The target is the MD-2-related lipid-recognition domain-containing protein from the 50 kb inversion clade.

Target sequence: MSCGDHFHATSTKMATHSSTTLYFSFCLTLITFTLSSFHAQAGFHAPHPSFRYCDTNAAYAVKVKGVEILPDPVERGVPFTFKIPAYTPEPIQSGDLIYEISYVGVEGPPAIFLHDLCEETPCPVPAGNFMLVHTELLPPYTPPGTYDVKLTFKDHKEKLLTCITFPFKIGATSAI

Starting minibinder: SRERREEKRLFEEGKMVLFISFISYQLLLQRHGGLLSEGQKRAAREAMAEIDRSHAELKRAYAEFLAQ

The two are predicted to dock like this:
């Protein structure tokens, strides 16, 4: 019997996501237990992450000044924060932040997370400097390694304000 | 609304679990495949295929949620 049988039952409705989460966690626990016997610790102290614009030829209205990830590397089971200082020439009433996350070296569709701009910074955003702040907690079974993030920022009229990519690293826990 | 924010959180939690599960199976095959039987490799690939189908269904459900 495979863990995937429960994925199928869940995908038709979101009615019992708790059961889906339990089955995924059980299967992942077995895999994570095996993987934690073989992981390497070298190389987890990467430089502070930089970012790139998705299209270097685009004239994005919002100018990103950097990406700060705290802690760096991210520790499994410990909350982490993306801080993204930026500049807007015009006020932003509201908008959407679309995070697409993939694991470096694995093919497959990215995980896509949609967040309200106004949950990551006070709205309306006045013209000038502002800060996007996103806090997340990853399960302790999250695979260590390098993840790529693509962040697309749109206003409430679907205007593309900016698009950046940046990596982040998840380190092995010291308890192993 | 609070109910809409909670439903959004449920969709995002589901996506996180599917993503992490897929990565874990792929890493198992790529880095430790030599320790697996052919049956175990087949089971892992079947699980990944089921995760892909679940992800497609979740994507459709989320699109319907956003259209509300």
């Amino acid at each position: 019997m495979s863990c995937g049988d429960h994925f199928h039952a869940t995908s038709t409705k979101m009615a019992t996501h708790s059961s889906t989460t339990l089955y995924f966690s059980f299967c992942l626990t077995l895999i994570t237990f095996t993987l934690s016997s073989f992981h390497a610790q070298a190389g987890f102290h990467a430089p502070h992450p930089s970012f790139r614009y998705c299209d270097t030829n685009a004239a994005y209205a919002v100018k990103v000044k950097g990406v700060e990830i705290l802690p760096d590397p991210v520790e499994r089971g410990v909350p982490f924060t993306f801080k993204i200082p930026a500049y807007t020439p015009e006020p932003i009433q509201s908008g959407d932040l679309i995070y697409e996350i993939s694991y470096v070296g694995v093919e497959g569709p990215p995980a896509i997370f949609l967040h309200d701009l106004c949950e990551e910074t006070p709205c309306p955003v006045p013209a000038g400097n502002f800060m996007l702040v996103h806090t997340e907690l990853l399960p302790p079974y999250t695979p260590p390694g390098t993840y790529d993030v693509k962040l697309t920022f749109k206003d409430h009229k679907e205007k593309l304000l900016t698009c950046i990519t940046f990596p982040f690293k998840i380190g092995a826990t010291s308890a192993i | 609304s609070r109910e809409r924010r909670e439903e959004k959180r449920l969709f995002e939690e589901g996506k996180m679990v599917l993503f992490i599960s897929f990565i874990s199976y792929q890493l198992l095959l790529q880095r430790h495949g030599g320790l697996l039987s052919e049956g175990q490799k087949r089971a892992a690939r079947e699980a990944m295929a089921e995760i892909d189908r679940s992800h497609a269904e979740l994507k459709r459900a989320y699109a319907e949620f956003l259209a509300q």

All structures and binding effects here were computed, and none was measured.

The first mutant combined K to T at position 15 with H to Y at position 55, and it was a far better predicted binder than the start. Binder K15 had hydrogen-bonded to the backbone of target I112, whereas T15 rested against target A111 and F113. Binder H55 had made no lasting contact, but Y55 lay on target P109 and hydrogen-bonded to the P110 backbone. Aromatic rings sit well on proline, so the tyrosine plausibly helped, though neither substitution was tested alone. This mutant became the incumbent.

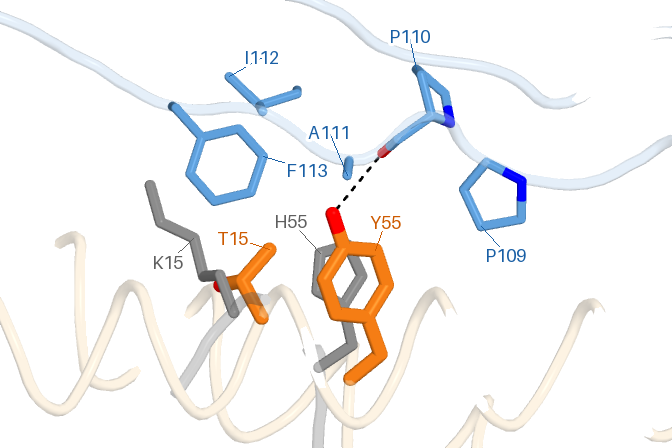
K to T at position 15 and H to Y at position 55, with old side chains gray, new ones orange and target P109 through F113 blue. Here and below, any dashes link polar atoms that lie close in one sampled model; the text counts only contacts that most of the models share.

With L to F at position 27, predicted binding was far weaker. Binder L27 had nestled among target Y103, V106 and P143, and the mutant could not be placed reliably on the target. The rigid ring may have been too large for that spot. Leucine stayed.

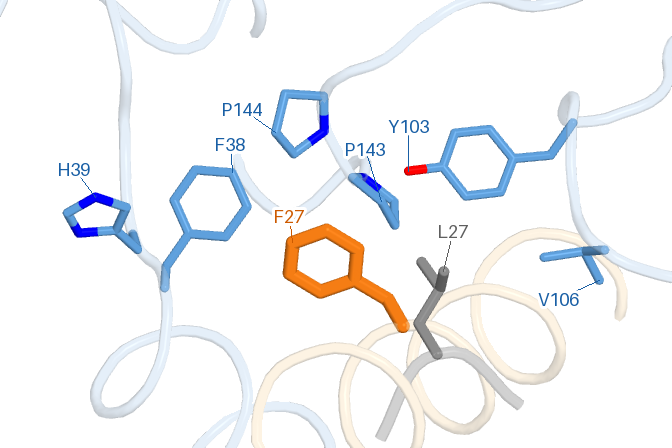
L to F at position 27, near target Y103, V106 and P143.

F to W at position 19, together with R to H at position 31, was strongly disfavored by the calculation. Binder W19 kept the phenylalanine's contacts with target I101, S102, A111 and Y147, and added P110 and a hydrogen bond to the P109 backbone. However, the binder moved and lost contact with target F7 and H8, while H31 gave up a faint touch on target Y103. Accommodating the larger ring may have cost more than it gained. Neither substitution was kept.

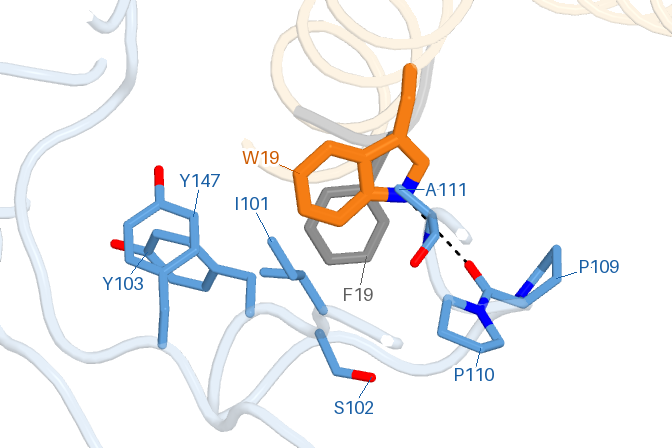
F to W at position 19, among target I101, S102, P109, P110, A111 and Y147.

L to W at position 28 gave a poorer predicted binder and was dropped. Binder L28 had leaned on target T34, but the tryptophan found no consistent partner. The binder again moved away from target F7 and H8, so the extra hydrophobic bulk apparently brought nothing useful.

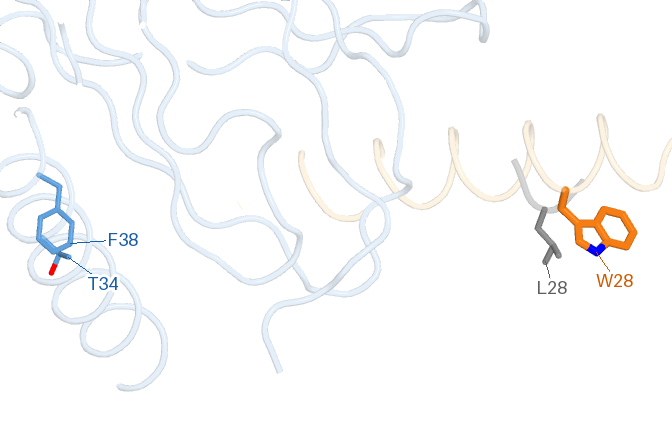
L to W at position 28, with target T34 and F38.

L to F at position 18 left predicted binding about the same. The side chain traded target F7 for target F24 as the binder resettled, and one hydrophobic contact seems to have served as well as the other. The incumbent stood.

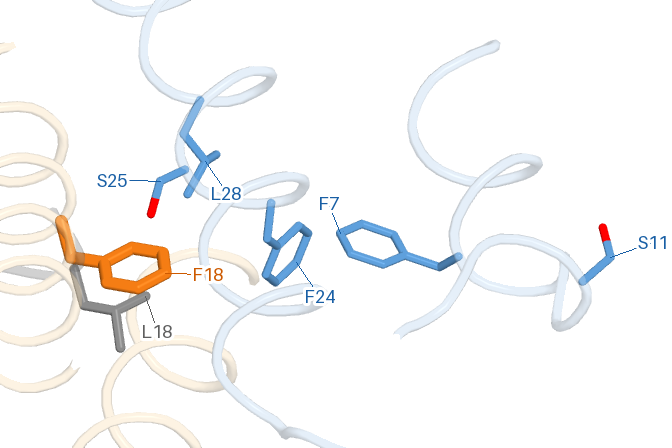
L to F at position 18, near target F7 and F24.

The mutant with F to I at position 11 was predicted to bind worse and was set aside. Both side chains only grazed target M14, so the local contacts did not explain the result. Elsewhere, binder Y62 gained a hydrogen bond to the backbone of target L114, while interactions with target F7, H8 and V106 were lost.

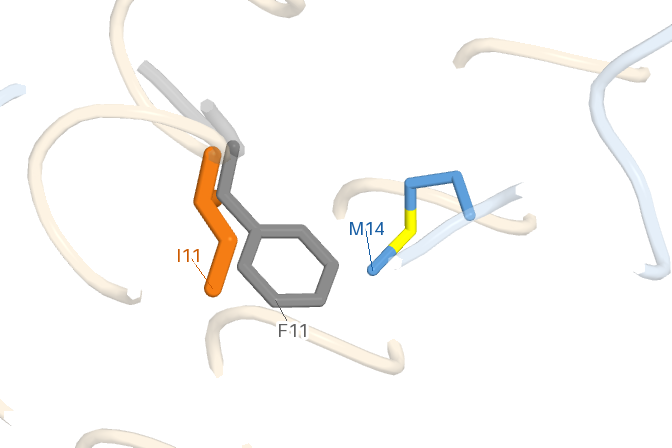
F to I at position 11, beside target M14.

Pairing K to E at position 8 with L to F at position 10 was computed to be roughly neutral. Binder E8 lost the lysine's hydrogen bond to the backbone of target L114. Meanwhile, binder F10 turned a glancing contact with target M14 into fuller contact with K13 and M14, and binder E12 gained a hydrogen bond to target H115. Gains and losses may have cancelled, and the incumbent was retained.

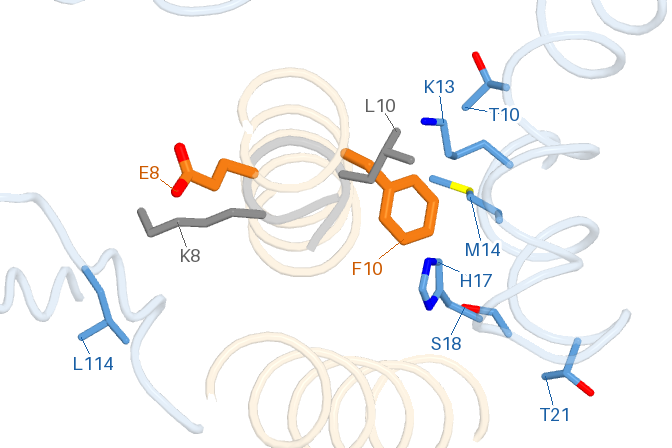
K to E at position 8 and L to F at position 10, with target K13, M14 and L114.

E to V at position 12 made predicted binding far stronger. Binder E12 had touched target F113, while V12 lay against both F113 and L114. The binder adjusted its position, bringing its F11 onto target I112 and L114, and its K8 exchanged a hydrogen bond for packing against target L114. Better nonpolar coverage of this hydrophobic strand is a likely explanation. This mutant took over as the incumbent.

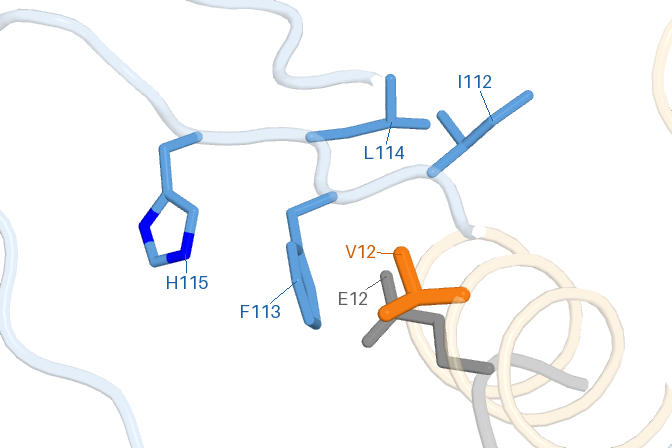
E to V at position 12, alongside target I112, F113, L114 and H115.

The next mutant carried V to E at position 12, F to A at position 19 and D to R at position 52, and it was predicted to bind better. The restored E12 contacted target F113 and, like binder K8, hydrogen-bonded to the backbone of target L114. Binder A19 kept target P110 and A111 but no longer reached I101, S102 or Y147. Where binder D52 had only brushed target P109, R52 hydrogen-bonded to the backbone of target E107.

Since the previously favorable valine was undone, the gain presumably came from position 19, position 52 or both. Alanine may have let the helix sit more comfortably, and arginine offered both reach and a charge suited to a loop bearing a glutamate. All three substitutions were carried into the new incumbent.

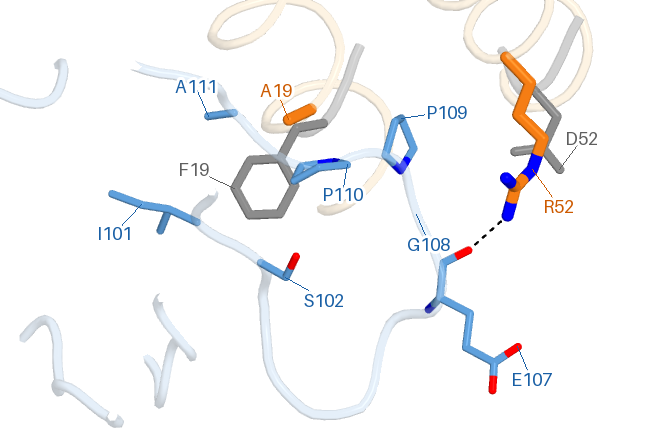
F to A at position 19 and D to R at position 52, with target I101, S102 and E107 through A111.

Combining A to Y at position 19, S to Q at position 24 and Q to M at position 40 was computed to be unfavorable. Binder Y19 spread beyond the alanine's footprint and hydrogen-bonded to the backbone of target Y103. Binder Q24, replacing a serine that skimmed target P143, hydrogen-bonded to target T32 and the Y141 backbone, while position 40 stayed out of contact. But the binder shifted, breaking the hydrogen bonds from its R31 to target Y103 and its R52 to target E107. This again suggested that bulk at position 19 displaced the helix, although Q24 could also have been responsible. The incumbent remained.

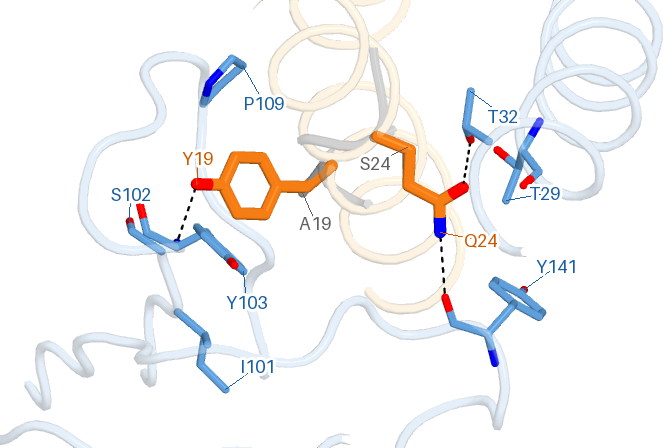
A to Y at position 19 and S to Q at position 24, near target T29, T32, Y103, P109 and Y141.

F to Y at position 22 plus R to D at position 31 made little difference to predicted binding, and neither was adopted. Either ring at position 22 covered target V106, G108 and P109. Binder D31 lost the arginine's hydrogen bond to target Y103, which suggested that this bond was dispensable.

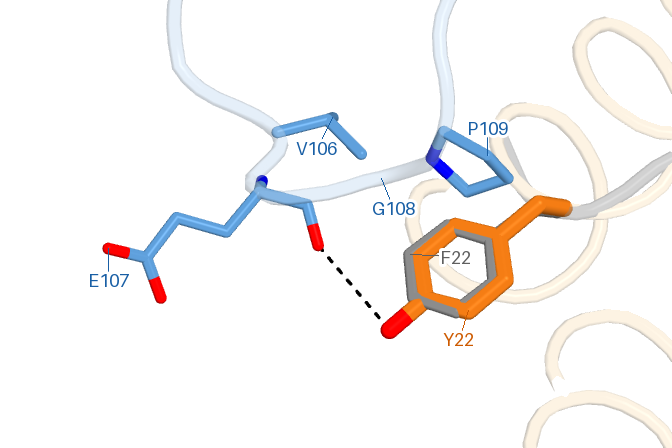
F to Y at position 22, against target V106 through P109.

The calculation was similarly indifferent to S to V at position 21 with H to W at position 32. Neither original residue had engaged the target consistently. Binder V21 now reached target T29, and W32 reached target L35 and H39, but these contacts outside the main site brought no evident benefit. The incumbent was unchanged.

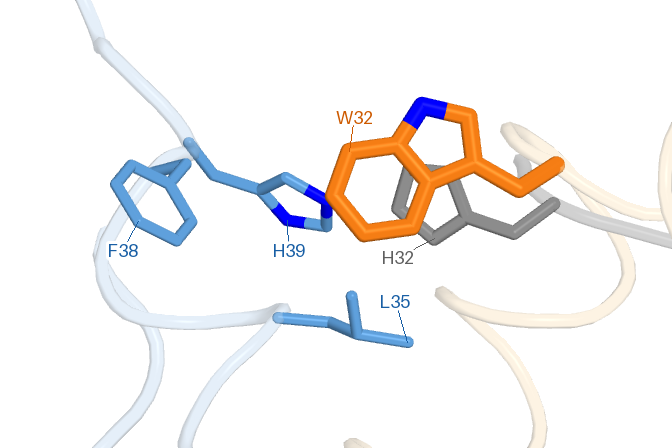
H to W at position 32, with target L35, F38 and H39.

S to E at position 21 and Y to F at position 55 together gave a comparable predicted binder, which did not replace the incumbent. Binder E21 made only slight contact with target L22. Binder F55 lost the hydrogen bond to the backbone of target P110, but stayed on P109 and P110 and added I112. The ring therefore seemed to matter more than its hydroxyl.

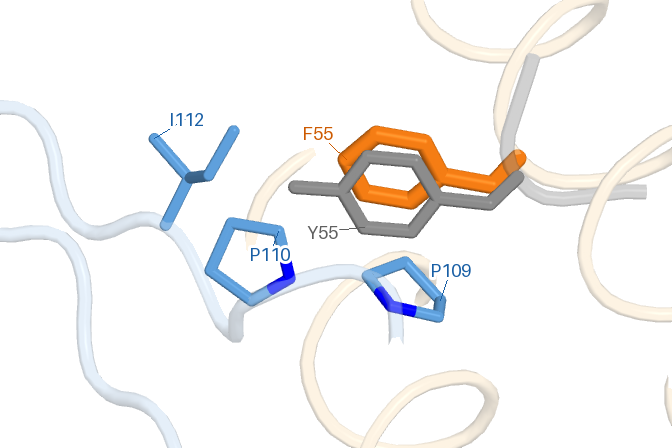
Y to F at position 55, beside target P109, P110 and I112.

A mutant with E to N at position 12, I to K at position 20 and I to R at position 23 was predicted to bind far worse. Binder I20 had covered target P139, Y141 and T142, and I23 had covered target Y103 and P143. The mutant docked differently, with its K20 against target F33 and its N12 and R23 lacking stable partners. Placing charges on a largely nonpolar patch was the probable cause, though losing the E12 contacts may have contributed. All three substitutions were discarded.

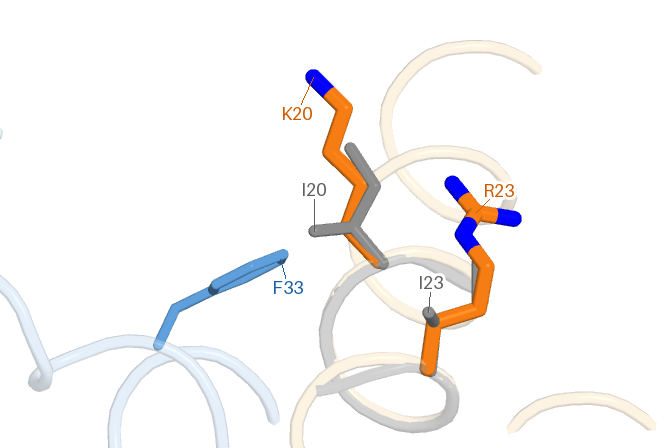
I to K at position 20 and I to R at position 23, with target F33 and the old binder superimposed on the new pose.

T to I at position 15, L to F at position 27 and A to M at position 47 were jointly computed to be very unfavorable. Binder I15 still touched target I112, but lost the threonine's hydrogen bond to that backbone and its contact with target A111. Binder F27 left target Y103 and P143 for S36, and position 47 remained unengaged. Binder F11 also came off target I112 and L114. Phenylalanine at position 27 had already been strongly disfavored alone, so it was the leading suspect. The incumbent held.

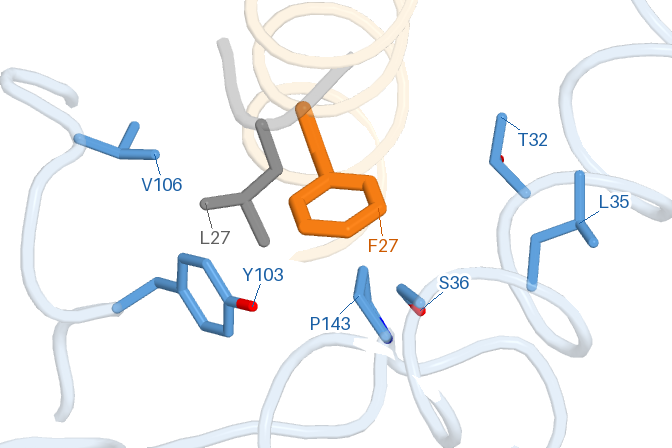
L to F at position 27, with target S36, Y103, V106 and P143.

The best design overall was thus the ninth mutant, a far better predicted binder than the start, with a confidently modelled interface. Its net substitutions were K to T at position 15, F to A at position 19, D to R at position 52 and H to Y at position 55.

Final sequence: SRERREEKRLFEEGTMVLAISFISYQLLLQRHGGLLSEGQKRAAREAMAEIRRSYAELKRAYAEFLAQ

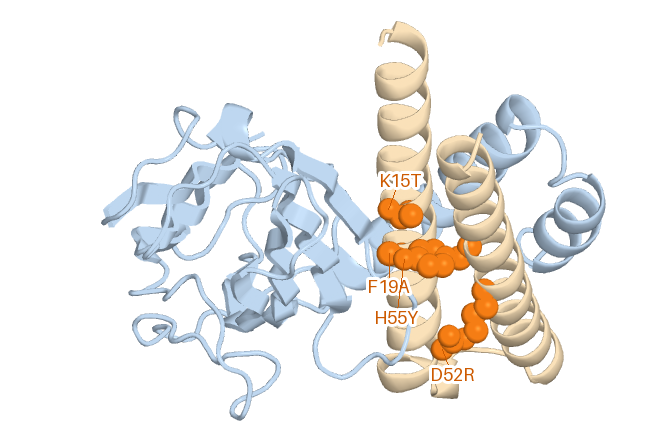
The whole final complex, with the target pale blue, the binder pale orange and side chains that differ from the start as orange spheres.

Taken together, the predictions favor a binder that covers three parts of this target. Along the target strand from A111 to L114, they favor hydrophobic contact from binder F11 and M16, with backbone hydrogen bonds from K8, E12 and T15. Valine at position 12 was strongly favored while F19 was present, but was never tried in the final background. At the target loop from V106 to P110, they favor aromatic rings at binder positions 22 and 55, apparently either F or Y, and the combination of a small residue at 19 with arginine at 52. On the patch formed by target Y103, P139, Y141, T142 and P143, they favor aliphatic side chains such as binder I20, I23 and L27.

The calculations argue against phenylalanine at binder position 27, tryptophan at 28 and isoleucine at 11. On the evidence of combined substitutions only, they also disfavor large rings at 19 and positive charges at 20 and 23. Extra contacts with the target's N-terminal region brought no clear predicted gain.